# Changes to a nanobody against bromoperoxidase-catalase

The target was bromoperoxidase-catalase from Janthinobacterium sp. AD80, possibly a single domain of it: MEDDFTQAGNLFRLMSEQAKQNLFDNLAGPLSQVRPETLQRQLGHFDQADAAYGAGVRAALAARGVVL

The starting nanobody, numbered sequentially rather than by an antibody scheme, was: QVQLVESGGGLVQPGGSLRLSCVDSRSTFGIITRNWYRQAPGKERELVAALFTNGTTVYADSVKGRFTISRDNAKNTVYLQMRDLKPEDTAVYYCNLQDLLNLGNSPWGQGTQVTVSS

Here is the predicted structure of the unmutated complex.
């Protein structure tokens, strides 16, 4: 497997803060509907890409009332 | 499995132009980015441009104003239009499709060589 998480992180770090916030909000909707085990796995992948990526998605999920 | 086939590379003089193509056979369903990366010998792979399904684009600072990413949905093809090419743009260029709800499952093709030389 290529280093997909590194490259996803590279893209993330080039985004504006507003684009990052929009990204977190767009991801949180579909992720709020997945089983907890799947959600935790996906959050780990975002963390591997960049810690701020994972943190932003978690914050957007919390704003929707999703308990992590 | 997604098939990503890059083409359009070649040898070009500084100041020249090339358009890279990448045929992607996957649906646009999901939260998808369509990306171009490049890797020069001895360097790490770096993002060049990304296109989100909603039309948002992201570019590396080194190519802003010179490169344009676009997609023709009818042909399932992503383009990278490169203008004002410079020797530092020399690299193998890869297209990549990332499903942001399933990171880590993004196959890479063989790439297409771009060489900018006098």
């Amino acid at each position: 497997m290529e280093d997909d998480f590194t490259q996803a992180g590279n893209l993330f770090r080039l985004m504006s803060e507003q684009a990052k916030q929009n990204l977190f909000d767009n991801l949180a909707g579909p992720l709020s509907q997945v089983r907890p085990e799947t959600l935790q796995r996906q959050l780990g992948h975002f963390d591997q890409a960049d810690a701020a990526y994972g943190a932003g998605v978690r914050a957007a999920l919390a704003a929707r009332g999703v308990v992590l | 499995q997604v098939q990503l086939v890059e083409s359009g590379g070649g040898l070009v003089q500084p100041g020249g132009s090339l358009r890279l193509s990448c045929v992607d056979s996957r649906s646009t369903f999901g939260i998808i980015t369509r990306n171009w990366y490049r890797q020069a010998p001895g360097k790490e792979r770096e993002l060049v441009a990304a296109l989100f399904t909603n039309g948002t684009t992201v570019y590396a600072d080194s190519v802003k104003g010179r490169f344009t990413i676009s997609r023709d949905n009818a042909k399932n093809t992503v383009y990278l239009q490169m203008r004002d090419l410079k020797p530092e743009d020399t690299a193998v260029y890869y297209c990549n499709l990332q499903d942001l709800l399933n990171l880590g499952n993004s196959p890479w093709g063989q790439g297409t060589q771009v060489t900018v030389s006098s």

All structures and all shifts in binding were predictions, not measurements.

1. The first mutant combined N102K and L103I in CDR3, and was expected to be a weaker binder than the starting sequence. L103 had nestled among target F5, A8, H45 and F46, while N102 only grazed target Q42. The mutant could not be placed reliably on the target. Isoleucine branches closer to the backbone than leucine and may have fitted that largely aromatic pocket poorly, though the new positive charge could also have been responsible.

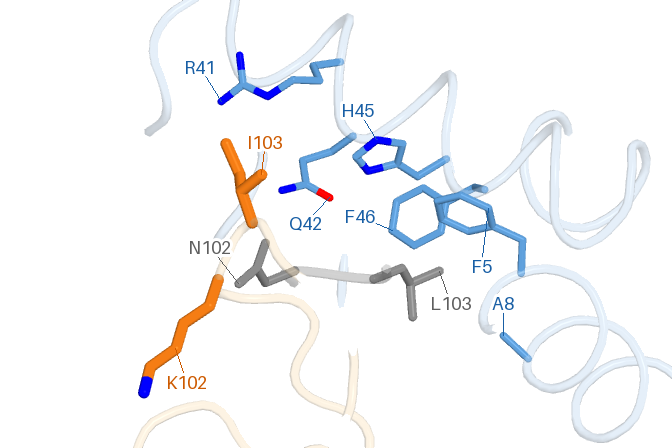
L103I and N102K laid onto the earlier pose near target F5, A8, R41, Q42, H45 and F46, with old side chains gray, new ones orange and target residues blue. In every panel, a dashed line is a polar contact in that particular model; the discussion ignores those that don't recur across predictions.

2. V58G, in CDR2, was expected to give a stronger binder, and this mutant became the parent sequence. The valine had rested against target L11 and L14, whereas glycine only brushed L14. Contacts shifted elsewhere too: binder N35 and Q98 took over from T33 and A50 against target L11, binder L100 reached target L23, and binder Y37 lost its hydrogen bond to the backbone of target Q7. Removing a hydrophobic contact usually costs something, so the benefit probably came from letting the two surfaces settle differently.

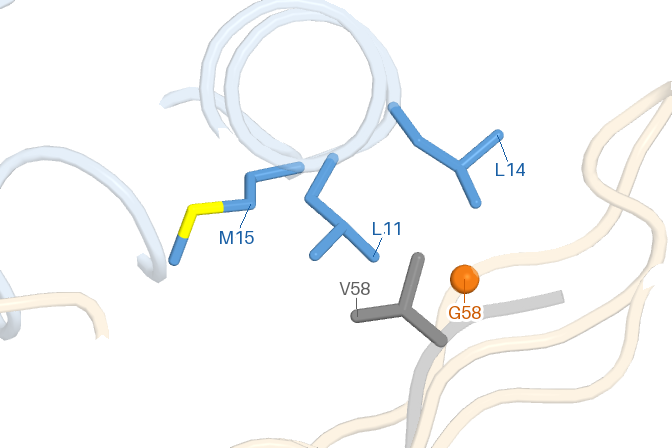
V58G beside target L11, L14 and M15.

3. With N35F in CDR1, the nanobody was expected to be a much weaker binder than the parent sequence. N35 had lain directly against target L11, and no dependable complex emerged with phenylalanine there. An aromatic ring is a reasonable partner for leucine in principle, but this spot apparently lacked room for one.

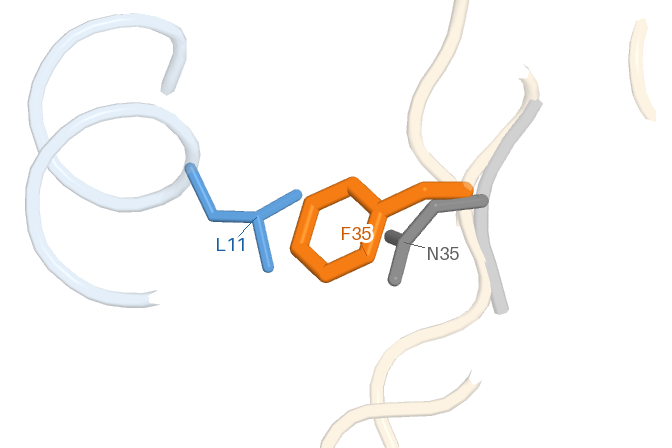
N35F laid onto the earlier pose, next to target L11.

4. Pairing F29M in CDR1 with L101Q in CDR3 was expected to make a far weaker binder. F29 had made no lasting contact with the target, but L101 had leaned on target L27 and L31 while its backbone hydrogen-bonded to target Q42. The mutant's binding position was uncertain. A polar amide facing two helical leucines seemed the likelier culprit, although replacing F29 might also have disturbed the shape of CDR1.

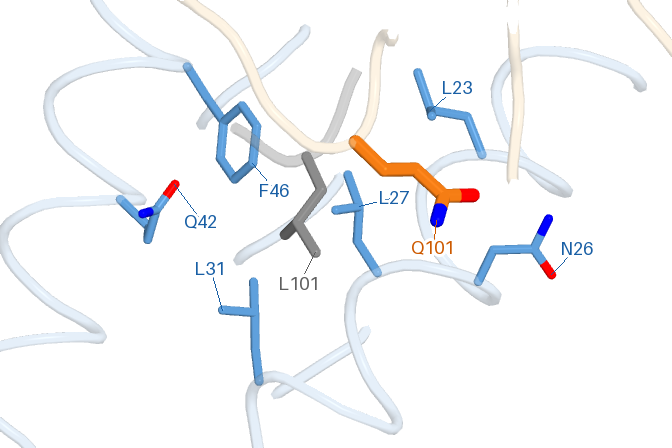
L101Q among target L23, N26, L27, L31, Q42 and F46.

5. The CDR3 change N102D was expected to yield a weaker binder. In the parent sequence, N102 formed a hydrogen bond with target Q42, a residue the aspartate hardly reached. The two side chains are nearly the same size, so the loss plausibly came from trading a neutral amide, which can donate a hydrogen bond, for a charged carboxylate, which cannot.

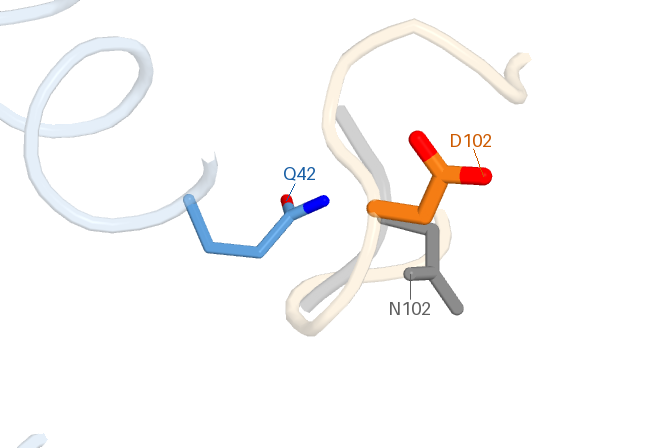
N102D beside target Q42.

6. The mutant carrying A50I in CDR2 was expected to be a much weaker binder. Alanine had made only glancing contact with target L11 and L14, and the isoleucine version found no convincing position on the target. Light contact need not mean an empty cavity: the larger, branched side chain probably crowded either those leucines or its own neighbors in the nanobody.

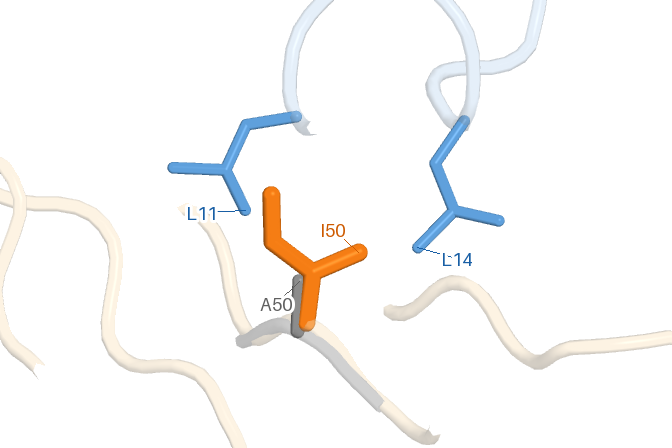
A50I laid onto the earlier pose, near target L11 and L14.

7. S106T, in CDR3, was expected to leave binding about the same, and the parent sequence was kept. Serine and threonine both just skimmed target Q7. The change preserved the hydroxyl and added a methyl group, which seemed to find neither an obstacle nor a useful surface.

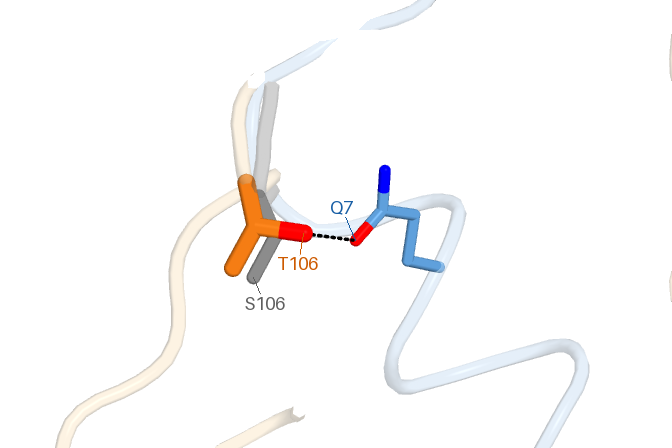
S106T beside target Q7.

8. A far weaker binder was expected from F52L in CDR2. The phenylalanine had pressed against target M15, and with leucine the complex could not be modelled with confidence. Methionine pairs well with aromatic rings through its polarizable sulfur. Leucine kept the hydrophobic character but gave up the broad, flat face, which suggested that size and shape mattered here.

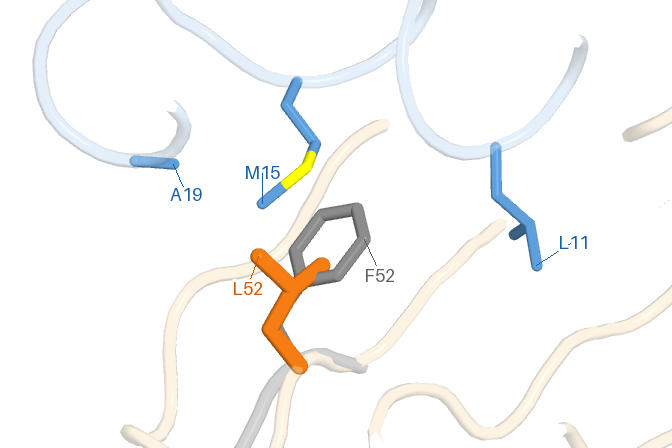
F52L laid onto the earlier pose, near target L11, M15 and A19.

9. Two adjacent CDR3 changes, G104R and N105S, were together expected to make a much stronger binder, and both entered the parent sequence. N105 had simply rested against target D4, whereas S105 hydrogen-bonded to it, and binder L103 gained a contact with target Y53. Position 104 stayed at the fringe of D4 as either glycine or arginine. The arginine may have offered longer-range attraction to that acid, or restricted a flexible loop, but neither change was tested alone and the credit could not be divided.

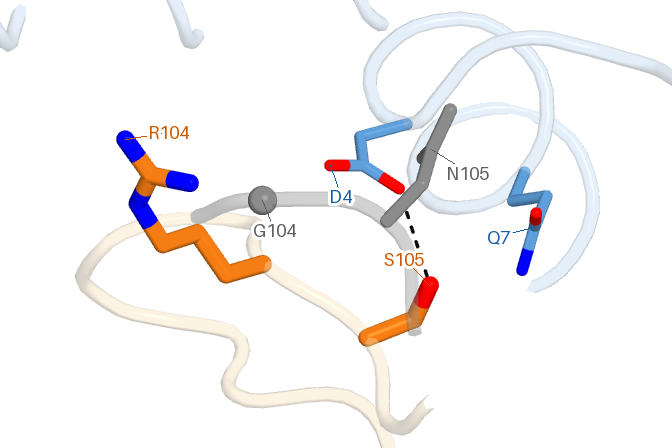
G104R and N105S near target D4 and Q7, with the old binder laid onto the new pose.

10. With Y59F in CDR2 and S105V in CDR3, the mutant was expected to be neither a stronger nor a weaker binder, and it was not retained. Both aromatic residues at 59 only brushed target L14. Valine replaced the serine's hydrogen bond to target D4 with simple packing, while binder Q98 gained a hydrogen bond to the backbone of target A8. The serine's bond therefore looked dispensable, or at least easy to compensate for.

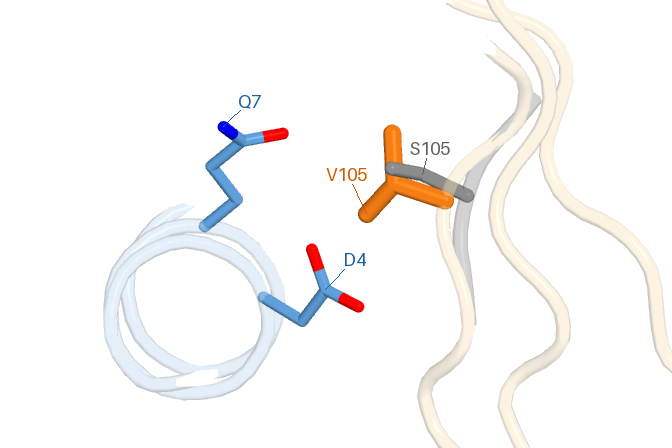
S105V beside target D4 and Q7.

11. N96Y, at the base of CDR3, was expected to produce a much weaker binder. Asparagine had lightly touched target Q7, but the larger tyrosine held no consistent contact with the target. Binder Y37 came against Q7, while binder L47 lost target N10 and binder L103 lost target Y53. Losses at such separate sites suggested that accommodating the ring had shifted the fit of the whole interface.

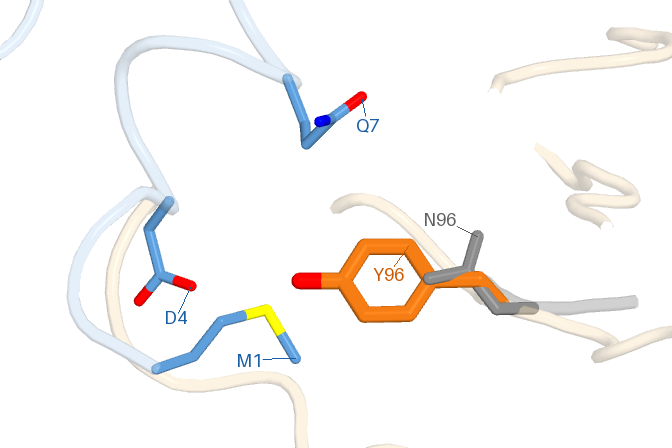
N96Y with target M1, D4 and Q7.

12. The combination of N54E in CDR2 and L100I in CDR3 was expected to be a far weaker binder. Position 54 remained peripheral, grazing target N22 and N26 instead of A19 and N22. Like leucine, I100 lay against target L23 and made a backbone hydrogen bond to target Y53. Binder S105 lost its bond to target D4, and binder N96 gained one to target Q7. These modest differences did not explain so large a drop, nor show which change caused it.

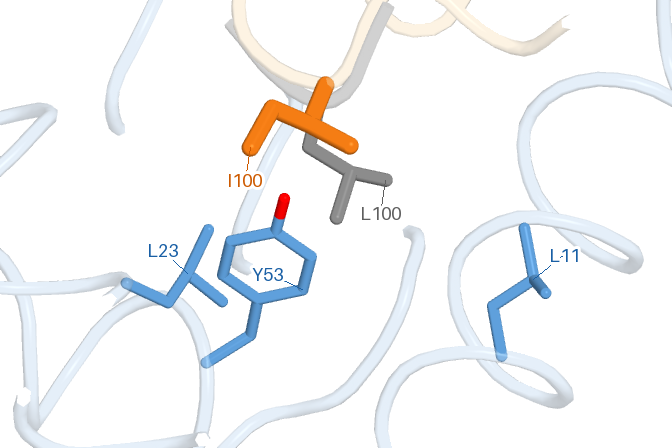
L100I among target L11, L23 and Y53.

13. I31F, in CDR1, was expected to give a stronger binder and was carried into the parent sequence. Isoleucine had covered target N26 and L27. Phenylalanine kept both and extended to P30, a turn farther along the target's helical surface. Aromatic rings stack well against proline, and this added nonpolar contact was the simplest reading of the gain.

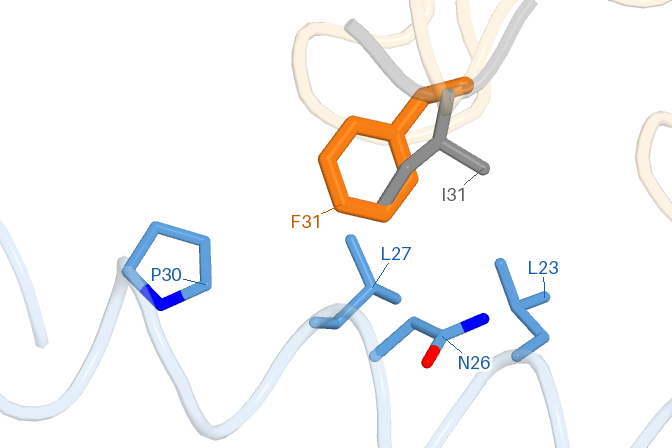
I31F alongside target L23, N26, L27 and P30.

14. N54D in CDR2 and Q98F in CDR3 were jointly expected to make a stronger binder, which became the parent sequence. Q98 had contacted target Q7, A8 and L11 and hydrogen-bonded to the backbone of target D4. Phenylalanine gave up that bond but lay along all four residues, and D54 settled against target A19, which asparagine had only grazed. Binder Y37 and N96 both gained hydrogen bonds to target Q7, while binder L103 lost target A8 and binder S105 lost its bond to D4. A ring covering the helix face was a plausible source of the gain, but the aspartate could also have contributed.

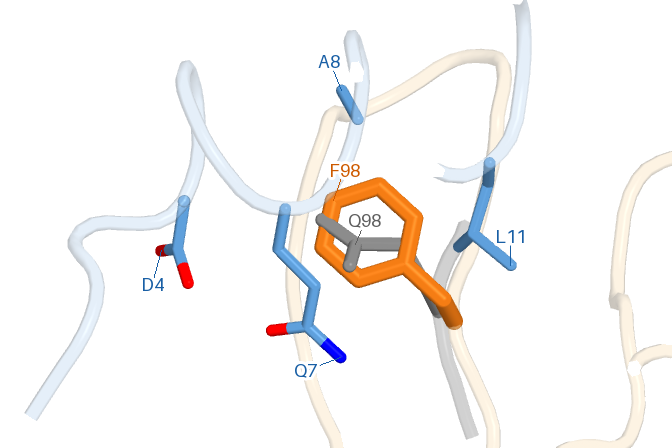
Q98F alongside target D4, Q7, A8 and L11.

15. The CDR2 mutant T53P was expected to bind about as well as the parent sequence, which stayed in place. Neither residue made a persistent contact with the target, and the only loss was the packing of binder L100 against target Y53. The loop apparently tolerated proline's restricted backbone without profiting from it.

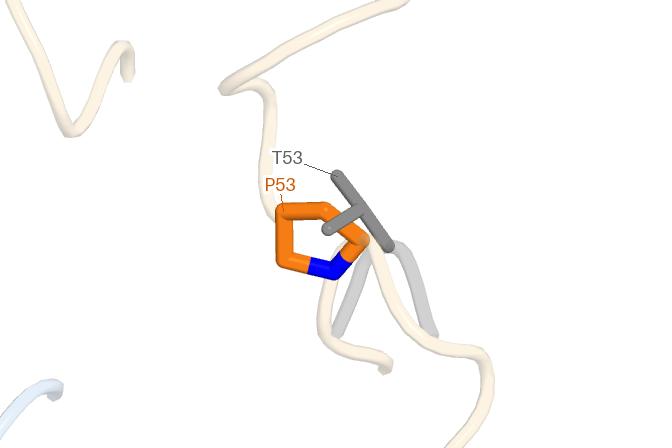
T53P, with no target residue close enough to be drawn.

16. T33S, in CDR1, was expected to make no real difference to binding and was not adopted. Both side chains only skimmed target L11, so the missing methyl probably mattered little. Binder L103 regained target A8, while binder Y37 and N96 lost their hydrogen bonds to target Q7, and Y37 its packing there too. That these contacts could vanish without a clear penalty argued against their being essential.

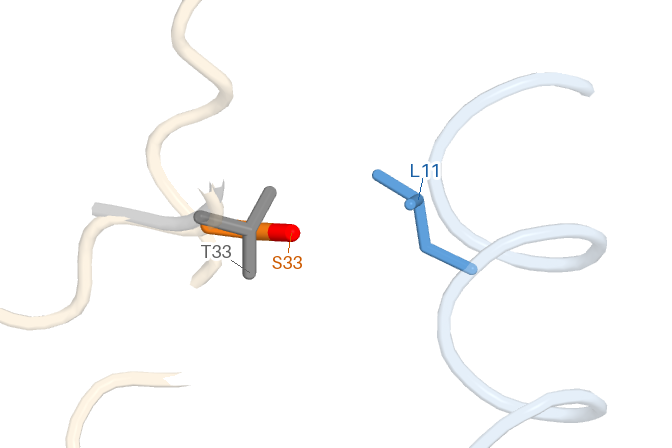
T33S beside target L11.

17. With L100R in CDR3, the nanobody was expected to be a much weaker binder. Leucine had fitted against target L23 and Y53. Arginine kept the L23 contact and the backbone hydrogen bond to Y53, but no longer packed against the tyrosine. The shifts elsewhere, at target Q7 and A8, matched those tolerated with T33S. The penalty therefore more likely came from putting a long, charged side chain into a hydrophobic site.

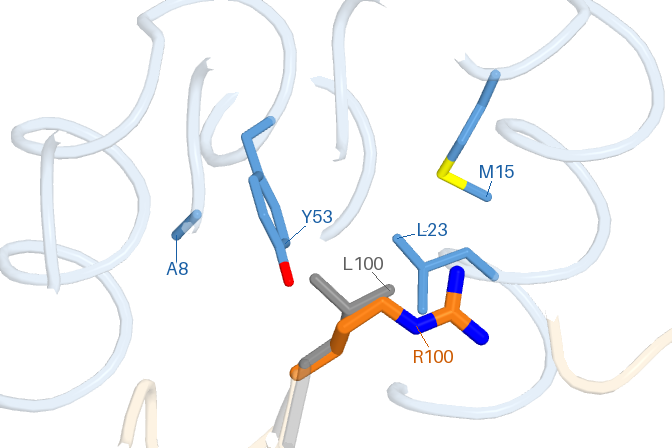
L100R among target A8, M15, L23 and Y53.

The best design was mutant 14, which carried I31F, N54D, V58G, Q98F, G104R and N105S. Its interface was modelled with confidence, and it was expected to be a much stronger binder than the starting nanobody. Its sequence was: QVQLVESGGGLVQPGGSLRLSCVDSRSTFGFITRNWYRQAPGKERELVAALFTDGTTGYADSVKGRFTISRDNAKNTVYLQMRDLKPEDTAVYYCNLFDLLNLRSSPWGQGTQVTVSS

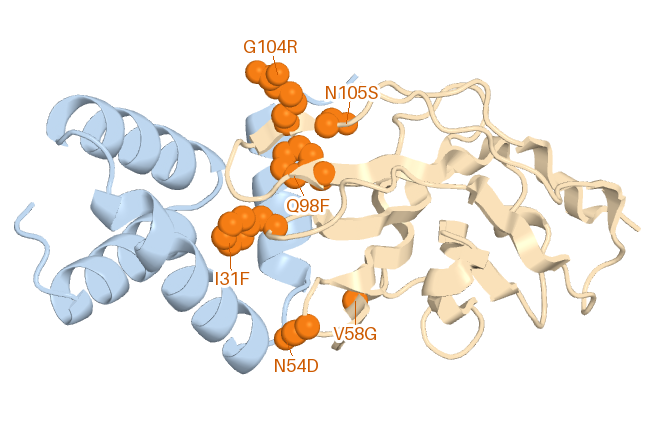
The whole final complex, with the target pale blue, the binder pale orange and the side chains that differ from the start as orange spheres.

The predictions favored a binder that covered this target's helices with well-fitted hydrophobic side chains, many of them from CDR3. There, F98 lay along target D4, Q7, A8 and L11, L100 met target L23 and Y53, L101 met target L27 and L31, and L103 sat among target F5, H45, F46 and Y53. Backbone hydrogen bonds from L100 and L101 tied the loop to target Y53 and Q42. Outside CDR3, phenylalanine was preferred to the aliphatic alternative at both 31, facing target P30, and 52, facing target M15, while framework L47 covered target N10, L11 and L14.

Near target L11, L14 and Q7, the predictions favored keeping the binder's N35, A50, G58 and N96 small. Binder Y37, N96 and S105 hydrogen-bonded to target Q7 in the final model, though such bonds came and went and were a poor guide to the outcome. The changes to avoid were added bulk at 35, 50 or 96, loss of the ring at 52, arginine at 100 and aspartate at 102. On the less certain evidence of paired changes, the predictions also favored keeping R104 with S105 and leaving the three leucines at 100, 101 and 103 intact, since even the mutants with isoleucine at 100 or 103 fared worse.